Side-chain swaps in a minibinder against a TetR family regulator

The binder covered a mostly helical surface on a TetR family transcription regulator from Lactobacillaceae, where nonpolar side chains lay among charged residues and stretches of loop. The structures and binding effects described here were all predicted, not measured.

Target sequence: MPRRRNTQRRMEIVNTAFRLFAEQGYANVQMKDIAIACDISKSLLQHYFPKKIVLLSTMLNELTLSAFIYSNEQLTMLSSYQRTMIQMSFVLRMLDENPTMEHFIQDIFESPELTTEMVLVTLDWLEAIGVEGEAAMIRYALNFALSGGMAVFFKRKILRASVGMIAENIDQAFYLLLGENTEKIDQIYLSTAKYNTDYYYQQFITYLHKHATLDLSTEIKI

Starting binder, 65 residues: SRELRKLFFKVAQEIYNKQRDGNSKFSPEDIKEFYEELIEILKASYGLTDEETMEKLRKLLEKLK

Predicted structure:
Amino acid sequence: MPRRRNTQRRMEIVNTAFRLFAEQGYANVQMKDIAIACDISKSLLQHYFPKKIVLLSTMLNELTLSAFIYSNEQLTMLSSYQRTMIQMSFVLRMLDENPTMEHFIQDIFESPELTTEMVLVTLDWLEAIGVEGEAAMIRYALNFALSGGMAVFFKRKILRASVGMIAENIDQAFYLLLGENTEKIDQIYLSTAKYNTDYYYQQFITYLHKHATLDLSTEIKI
Amino acid sequence: SRELRKLFFKVAQEIYNKQRDGNSKFSPEDIKEFYEELIEILKASYGLTDEETMEKLRKLLEKLK
Repeated sequence: MPRRRNTQRRMEIVNTAFRLFAEQGYANVQMKDIAIACDISKSLLQHYFPKKIVLLSTMLNELTLSAFIYSNEQLTMLSSYQRTMIQMSFVLRMLDENPTMEHFIQDIFESPELTTEMVLVTLDWLEAIGVEGEAAMIRYALNFALSGGMAVFFKRKILRASVGMIAENIDQAFYLLLGENTEKIDQIYLSTAKYNTDYYYQQFITYLHKHATLDLSTEIKI
Repeated sequence: SRELRKLFFKVAQEIYNKQRDGNSKFSPEDIKEFYEELIEILKASYGLTDEETMEKLRKLLEKLK
């Protein structure tokens, strides 16, 4: 069996599902809708991806791996702490500028099952860059900071909260819960601020478009 | 799978570590090629089993030693 056809089939399924989730909402899209859009049977779709959450996990892995490789390749001058802070700022800015993508991420945080998947992907990222701490405390701090901060982010217009302040507060809550002192956190923000620019942000967005397997052309503007 | 994701992150971090190593035997061009290979493995993984993808990642990791 040709692996090239299998690769193309799986990529087309994931891209189609991603567009449908982003346009219609994760909860509103059924496996049959994805199968119809791909012009395949539901049985064949389920052979490749048994459940809707498997499609979502594939998308999250793809996006986060692409963002991680960007961070490592293009922000080589930054420490692990600086890279986590700049990436949070860039992700929230991307969501702020792209409402369809924001809606997709909001659907994740409104589902405990999907939030768990997002947290696990992020934990694996933090482990890879060598964030120190007891695993249970890292997981607790991440759940606290990310879920709380994203809830504020989705309500930012009502709360009159800036994107930059929310990104900073997510990072502050996370590192403070891990026992870092406020002076160290402040020093990291000061040293990171010069990289939180339109230039580096556009480099990030361009990198995602060029190297991610997902077709982002509809959901993330350049 | 989570094991596969962890191996992707590990390889990306090893390339980064070599890139920052002042005594590294790898040129900037070598580093760029390693990142390009990693991205090609990510794209190819759609048509590979997790084990086949992990084998490609292990081979890339060996090049970094």

Binder helix 1 ran across target Leu65, Phe68 and Asp124 toward the loop at Thr76. Helix 2 crossed target Ile69 and reached Met11 and Val14, while helix 3 touched target Arg3. Each design was compared with its parent, the best design up to that point.

1. The swap F8D was made, and the predicted outcome was a steep decline in binding. Phe8, on binder helix 1, had rested against target Leu65, whereas the variant could not be placed reliably on the target. A carboxylate was probably a poor partner for that nonpolar side chain. The parent was kept.

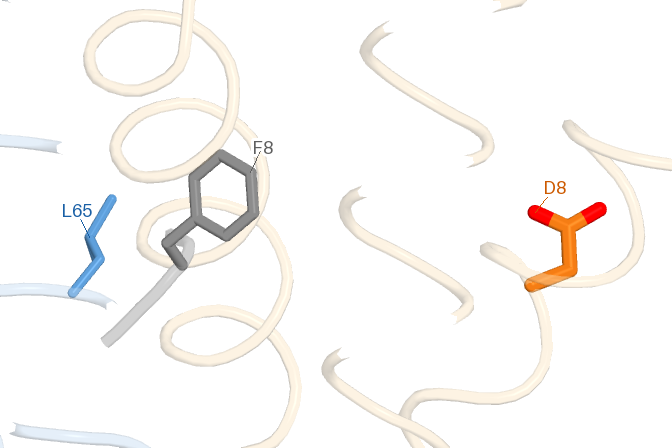
F8D is laid onto the parent's pose near target Leu65, with the old side chain gray, the new one orange and the target blue. Here and below, any dashes link polar atoms that lie close in one sampled model; a bond that most other predictions lack is treated as absent in the text.

2. The binder was altered by R5E+K43I, and its modelled grip loosened greatly. Arg5 on helix 1 had formed salt bridges with target Glu117 and Asp124 and a hydrogen bond to Asn61, while Lys43 on helix 2 had leaned on target His211. No dependable arrangement emerged for the variant. Repulsion between binder Glu5 and the acidic patch was a plausible cause, though neither swap was tested alone. Both were dropped.

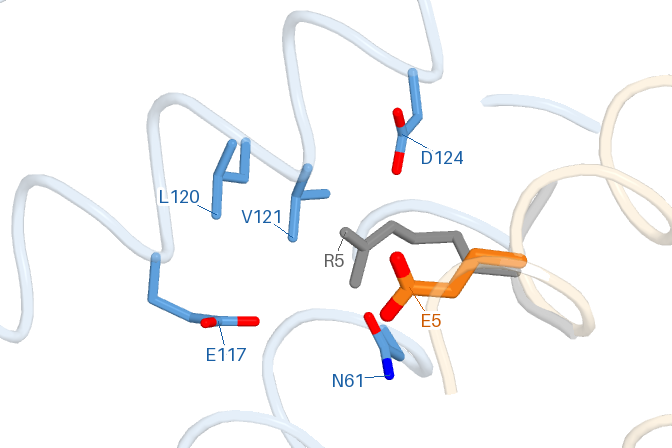
R5E is overlaid on the parent's pose near target Asn61, Glu117, Val121 and Asp124.

3. According to the prediction, Y35F+E52N sharply decreased binding. On helix 2, Phe35 still touched target Asn72 and Glu73 but lacked the hydroxyl that had bonded to the Asn72 backbone. On helix 3, Asn52 gave up the salt bridge to target Arg3. Either loss could have mattered, and the parent stayed.

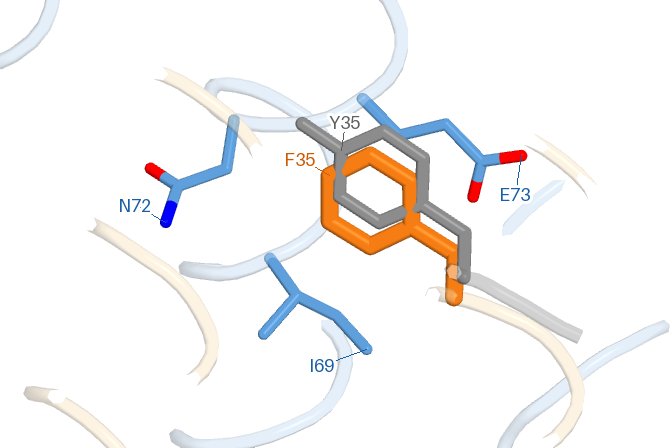
Y35F is shown with target Ile69, Asn72 and Glu73.

4. All told, the Y46W+G47T variant was predicted to bind more strongly. Trp46 on helix 2 kept the tyrosine's contacts with target Arg10, Met11, Val14, Thr58 and Thr213, and added a hydrogen bond to Thr213. Binder Thr47 touched target Arg3, where glycine had made a backbone hydrogen bond to target Thr7. The larger ring may have filled its site better, but the credit could not be divided. This design became the parent.

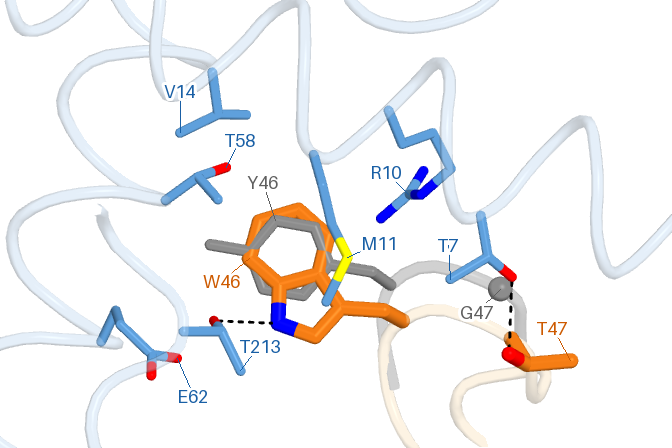
Y46W+G47T is shown among target Thr7, Arg10, Met11, Val14, Thr58 and Thr213.

5. Relative to the parent, Y35L+W46I was expected to bind far worse. Binder Leu35 reached target Glu73 but no longer Asn72. Binder Ile46 still met target Met11 and Val14 but lost Thr58 and Thr213. The smaller aliphatic side chains apparently lacked the reach and hydrogen-bonding groups of the aromatics, and neither was kept.

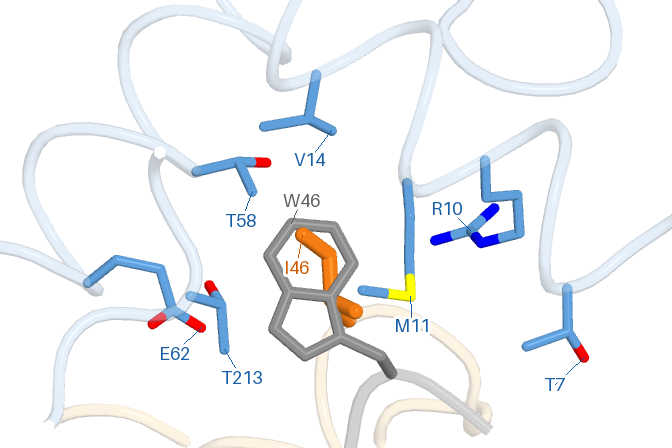
W46I is shown with target Met11, Val14, Thr58 and Thr213.

6. The swap F9M brought an improvement in computed binding. Met9 on helix 1 sat among target Leu65, Phe68, Asp124, Trp125 and Ala128 as phenylalanine had, though without touching Thr64, and binder Arg5 gained contact with target Leu65. Such similar contacts explained little, but a flexible nonpolar chain may have fitted this pocket more comfortably than a rigid ring. Met9 was carried forward.

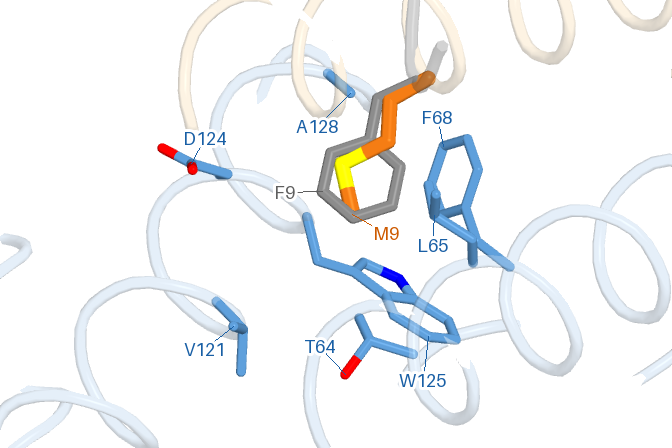
F9M is shown with target Thr64, Leu65, Phe68, Trp125 and Ala128.

7. With I39R+W46Y, the binder's modelled grip stayed about as it was. On helix 2, Arg39 traded isoleucine's contact with target Ile69 for a salt bridge to Glu73 and hydrogen bonds to Tyr207 and His211. Binder Tyr46 held target Met11 and Thr213 but lost the tryptophan's other partners. A gain at one position may have offset a loss at the other. The parent remained.

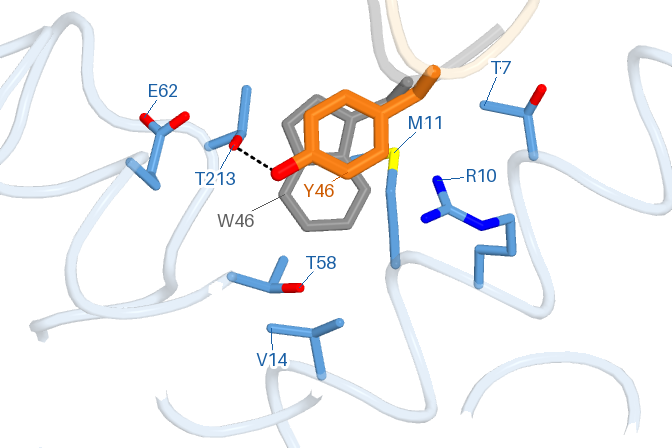
W46Y is shown with target Met11, Val14, Glu62 and Thr213.

8. In the prediction, I39Q+T47S left binding essentially unaffected. Binder Gln39 preserved the contacts with target Ile69 and His211 and added a hydrogen bond to Tyr207. Binder Ser47 lay against target Thr7, replacing a backbone hydrogen bond to Arg3. Both positions seemed tolerant of these changes, which were not adopted.

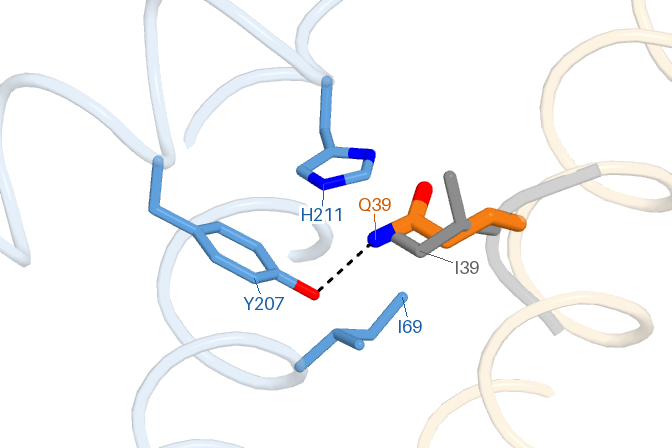
I39Q is shown with target Ile69, Tyr207 and His211.

9. Overall, the M9L+Y16T variant was computed to bind much more weakly. Binder Leu9 fell short of target Ala128. Further along helix 1, Thr16 formed hydrogen bonds to target Asn72 but lost the tyrosine's hold on Arg83 and the Leu78 backbone. Shorter reach at either position could have been responsible, and both swaps were discarded.

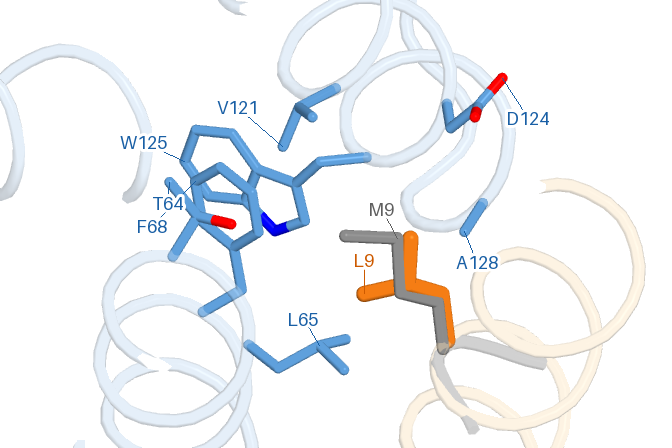
M9L is shown with target Leu65, Phe68, Trp125 and Ala128.

10. Compared with the parent, K6H+L42V was expected to bind far worse. On helix 1, His6 hydrogen-bonded to target Asp124 but lost the lysine's salt bridge to Glu127. On helix 2, the shorter Val42 still touched target Leu65, while binder Ile39 parted from target Ile69. Lost charge pairing and a looser fit were both plausible causes. The parent stood.

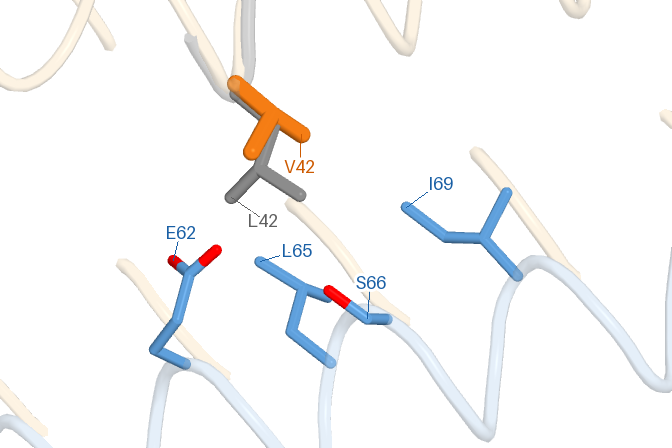
L42V is shown with target Glu62, Leu65, Ser66 and Ile69.

11. The swap M9R was made, and predicted binding fell steeply. Binder Met9 had nestled among target Leu65, Phe68 and Trp125, but the variant had no trustworthy placement. Burying a charge in that largely nonpolar pocket was probably too costly, even with target Asp124 nearby. Methionine stayed.

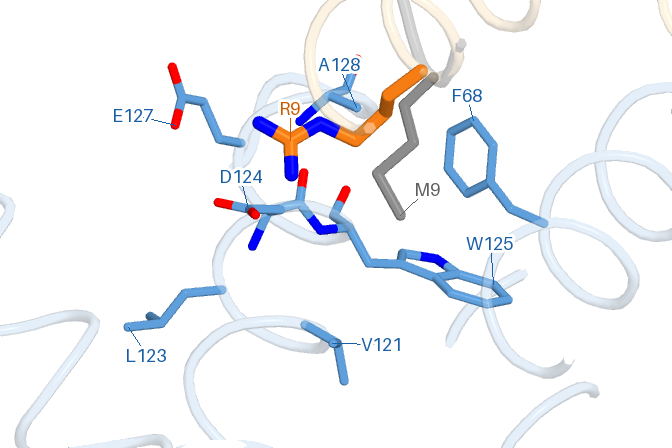
M9R is laid onto the parent's pose near target Phe68, Asp124, Trp125 and Glu127.

12. The binder was altered by G22P+L42K, and its modelled grip tightened. Binder Lys42 kept the leucine's contact with target Leu65 and added a salt bridge to Glu62 and hydrogen bonds to Ser66 and the His211 backbone. Its hydrocarbon stem and charged tip seemed to suit this mixed surface. Binder position 22 made no lasting target contact before or after, though proline might have helped by stiffening its loop. Both swaps entered the new parent.

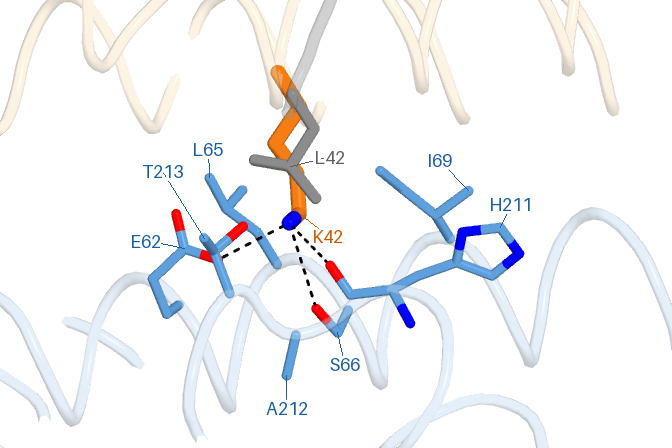
L42K is shown with target Glu62, Leu65, Ser66 and His211.

13. According to the prediction, M9Y+Y35L greatly decreased binding. Binder Tyr9 kept the pocket contacts and added a hydrogen bond to target Thr64, while binder Leu35 again lost target Asn72. The resemblance to designs 3 and 5 cast suspicion on the removal of Tyr35, although Tyr9 could also have crowded the pocket. Neither swap was retained.

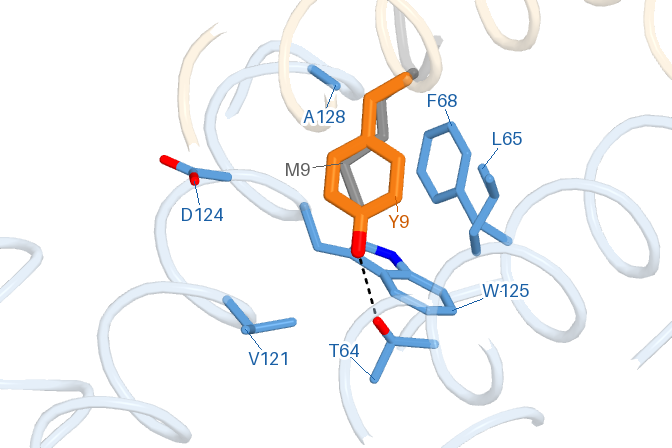
M9Y is shown with target Thr64, Leu65, Phe68 and Trp125.

14. On balance, the L48F variant was predicted to bind about as well as the parent. Leucine and phenylalanine at this binder loop position each only grazed target Arg3, so the ring presumably had little to engage. The parent was unchanged.

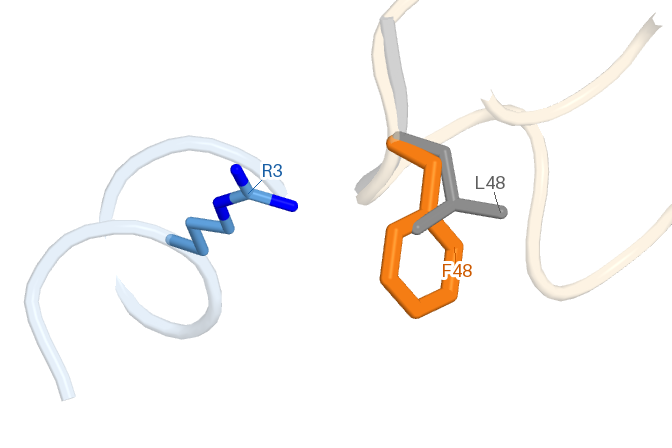
L48F is shown beside target Arg3.

15. Relative to the parent, M9Q was expected to bind far worse. Binder Gln9 still met target Phe68 and Asp124 but withdrew from Leu65, Trp125 and Ala128. Because glutamine resembles methionine in length, this lone swap suggested that the pocket needed nonpolar character as well as reach. Met9 was kept.

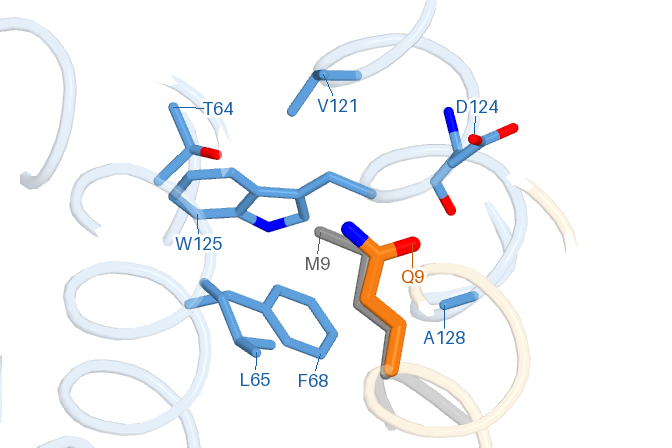
M9Q is shown with target Leu65, Phe68, Asp124, Trp125 and Ala128.

16. The swaps M9L+I39F brought a decline in computed binding. Binder Leu9 lost target Trp125 and Ala128, whereas binder Phe39 kept target Ile69 and His211 and added Tyr207. As in design 9, branched leucine may have filled the pocket less well, but its effect was not isolated. The pair was set aside.

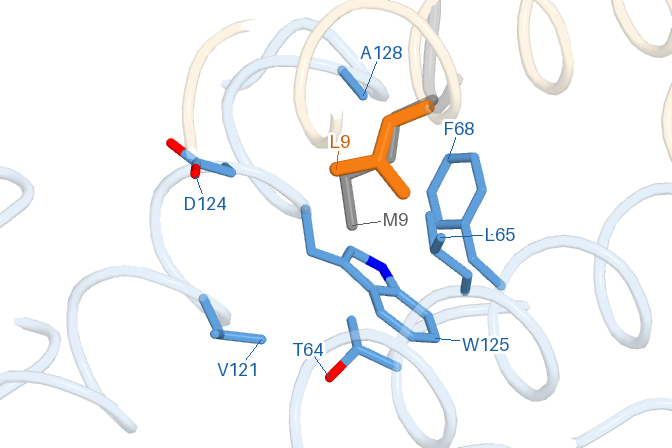
M9L is shown among target Leu65, Phe68, Asp124, Trp125 and Ala128.

17. After R5Y+E52S, the binder's modelled grip remained much the same. Binder Tyr5 gave up the arginine's salt bridge to target Asp124, lying instead along Asn61, Glu62 and Leu65 with a hydrogen bond to Glu62. Binder Ser52 lost the salt bridge to target Arg3. Either the new contacts compensated or those bridges contributed little. The parent was retained.

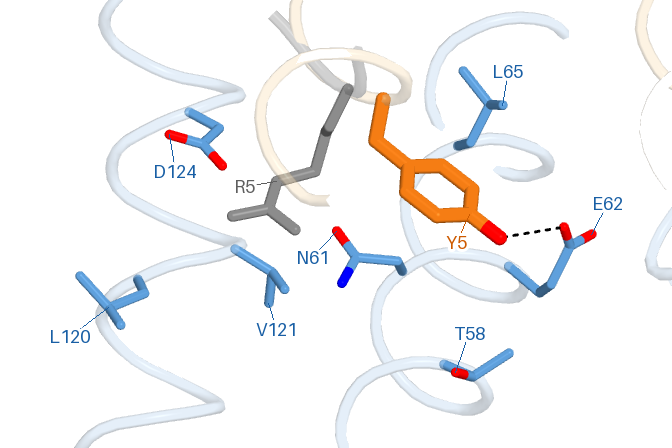
R5Y is shown with target Asn61, Glu62, Leu65 and Asp124.

Design 12 ranked best overall. It carried F9M+G22P+L42K+Y46W+G47T and was predicted to bind far better than the starting binder, with a confidently modelled interface.

Final binder: SRELRKLFMKVAQEIYNKQRDPNSKFSPEDIKEFYEELIEIKKASWTLTDEETMEKLRKLLEKLK

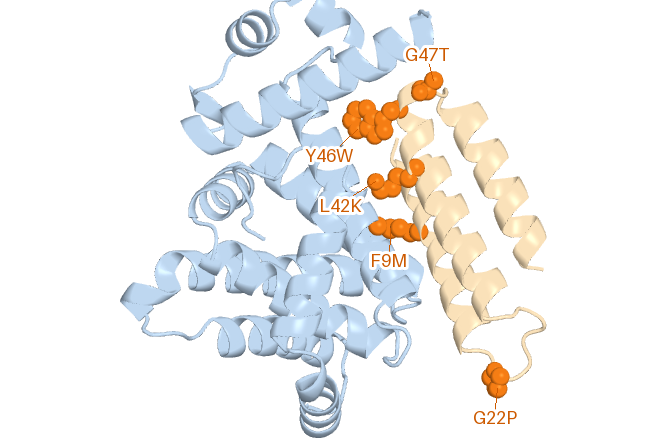
The whole final complex is shown with the target pale blue, the binder pale orange and the side chains that differ from the start as orange spheres.

On binder helix 1, the predictions favored nonpolar side chains facing target Leu65, Phe68 and Trp125: phenylalanine at position 8 and, best of those tried, methionine at 9. Aspartate at 8 and arginine or glutamine at 9 were the clearest choices to avoid. Paired swaps gave less direct support for keeping binder Lys6 near target Glu127 and binder Tyr16 against the target loop. Binder position 5 accommodated arginine or tyrosine, while glutamate there was suspect.

On binder helix 2, where all the evidence came from paired swaps, the predictions favored Tyr35 with its hydroxyl on the target Asn72 backbone, Lys42 spanning target Leu65 and Glu62, and a large aromatic at 46, preferably tryptophan, against target Met11 and Val14. Every design that removed binder Tyr35 fared far worse. Binder positions 39, 47, 48 and 52 appeared to leave the most room for variation.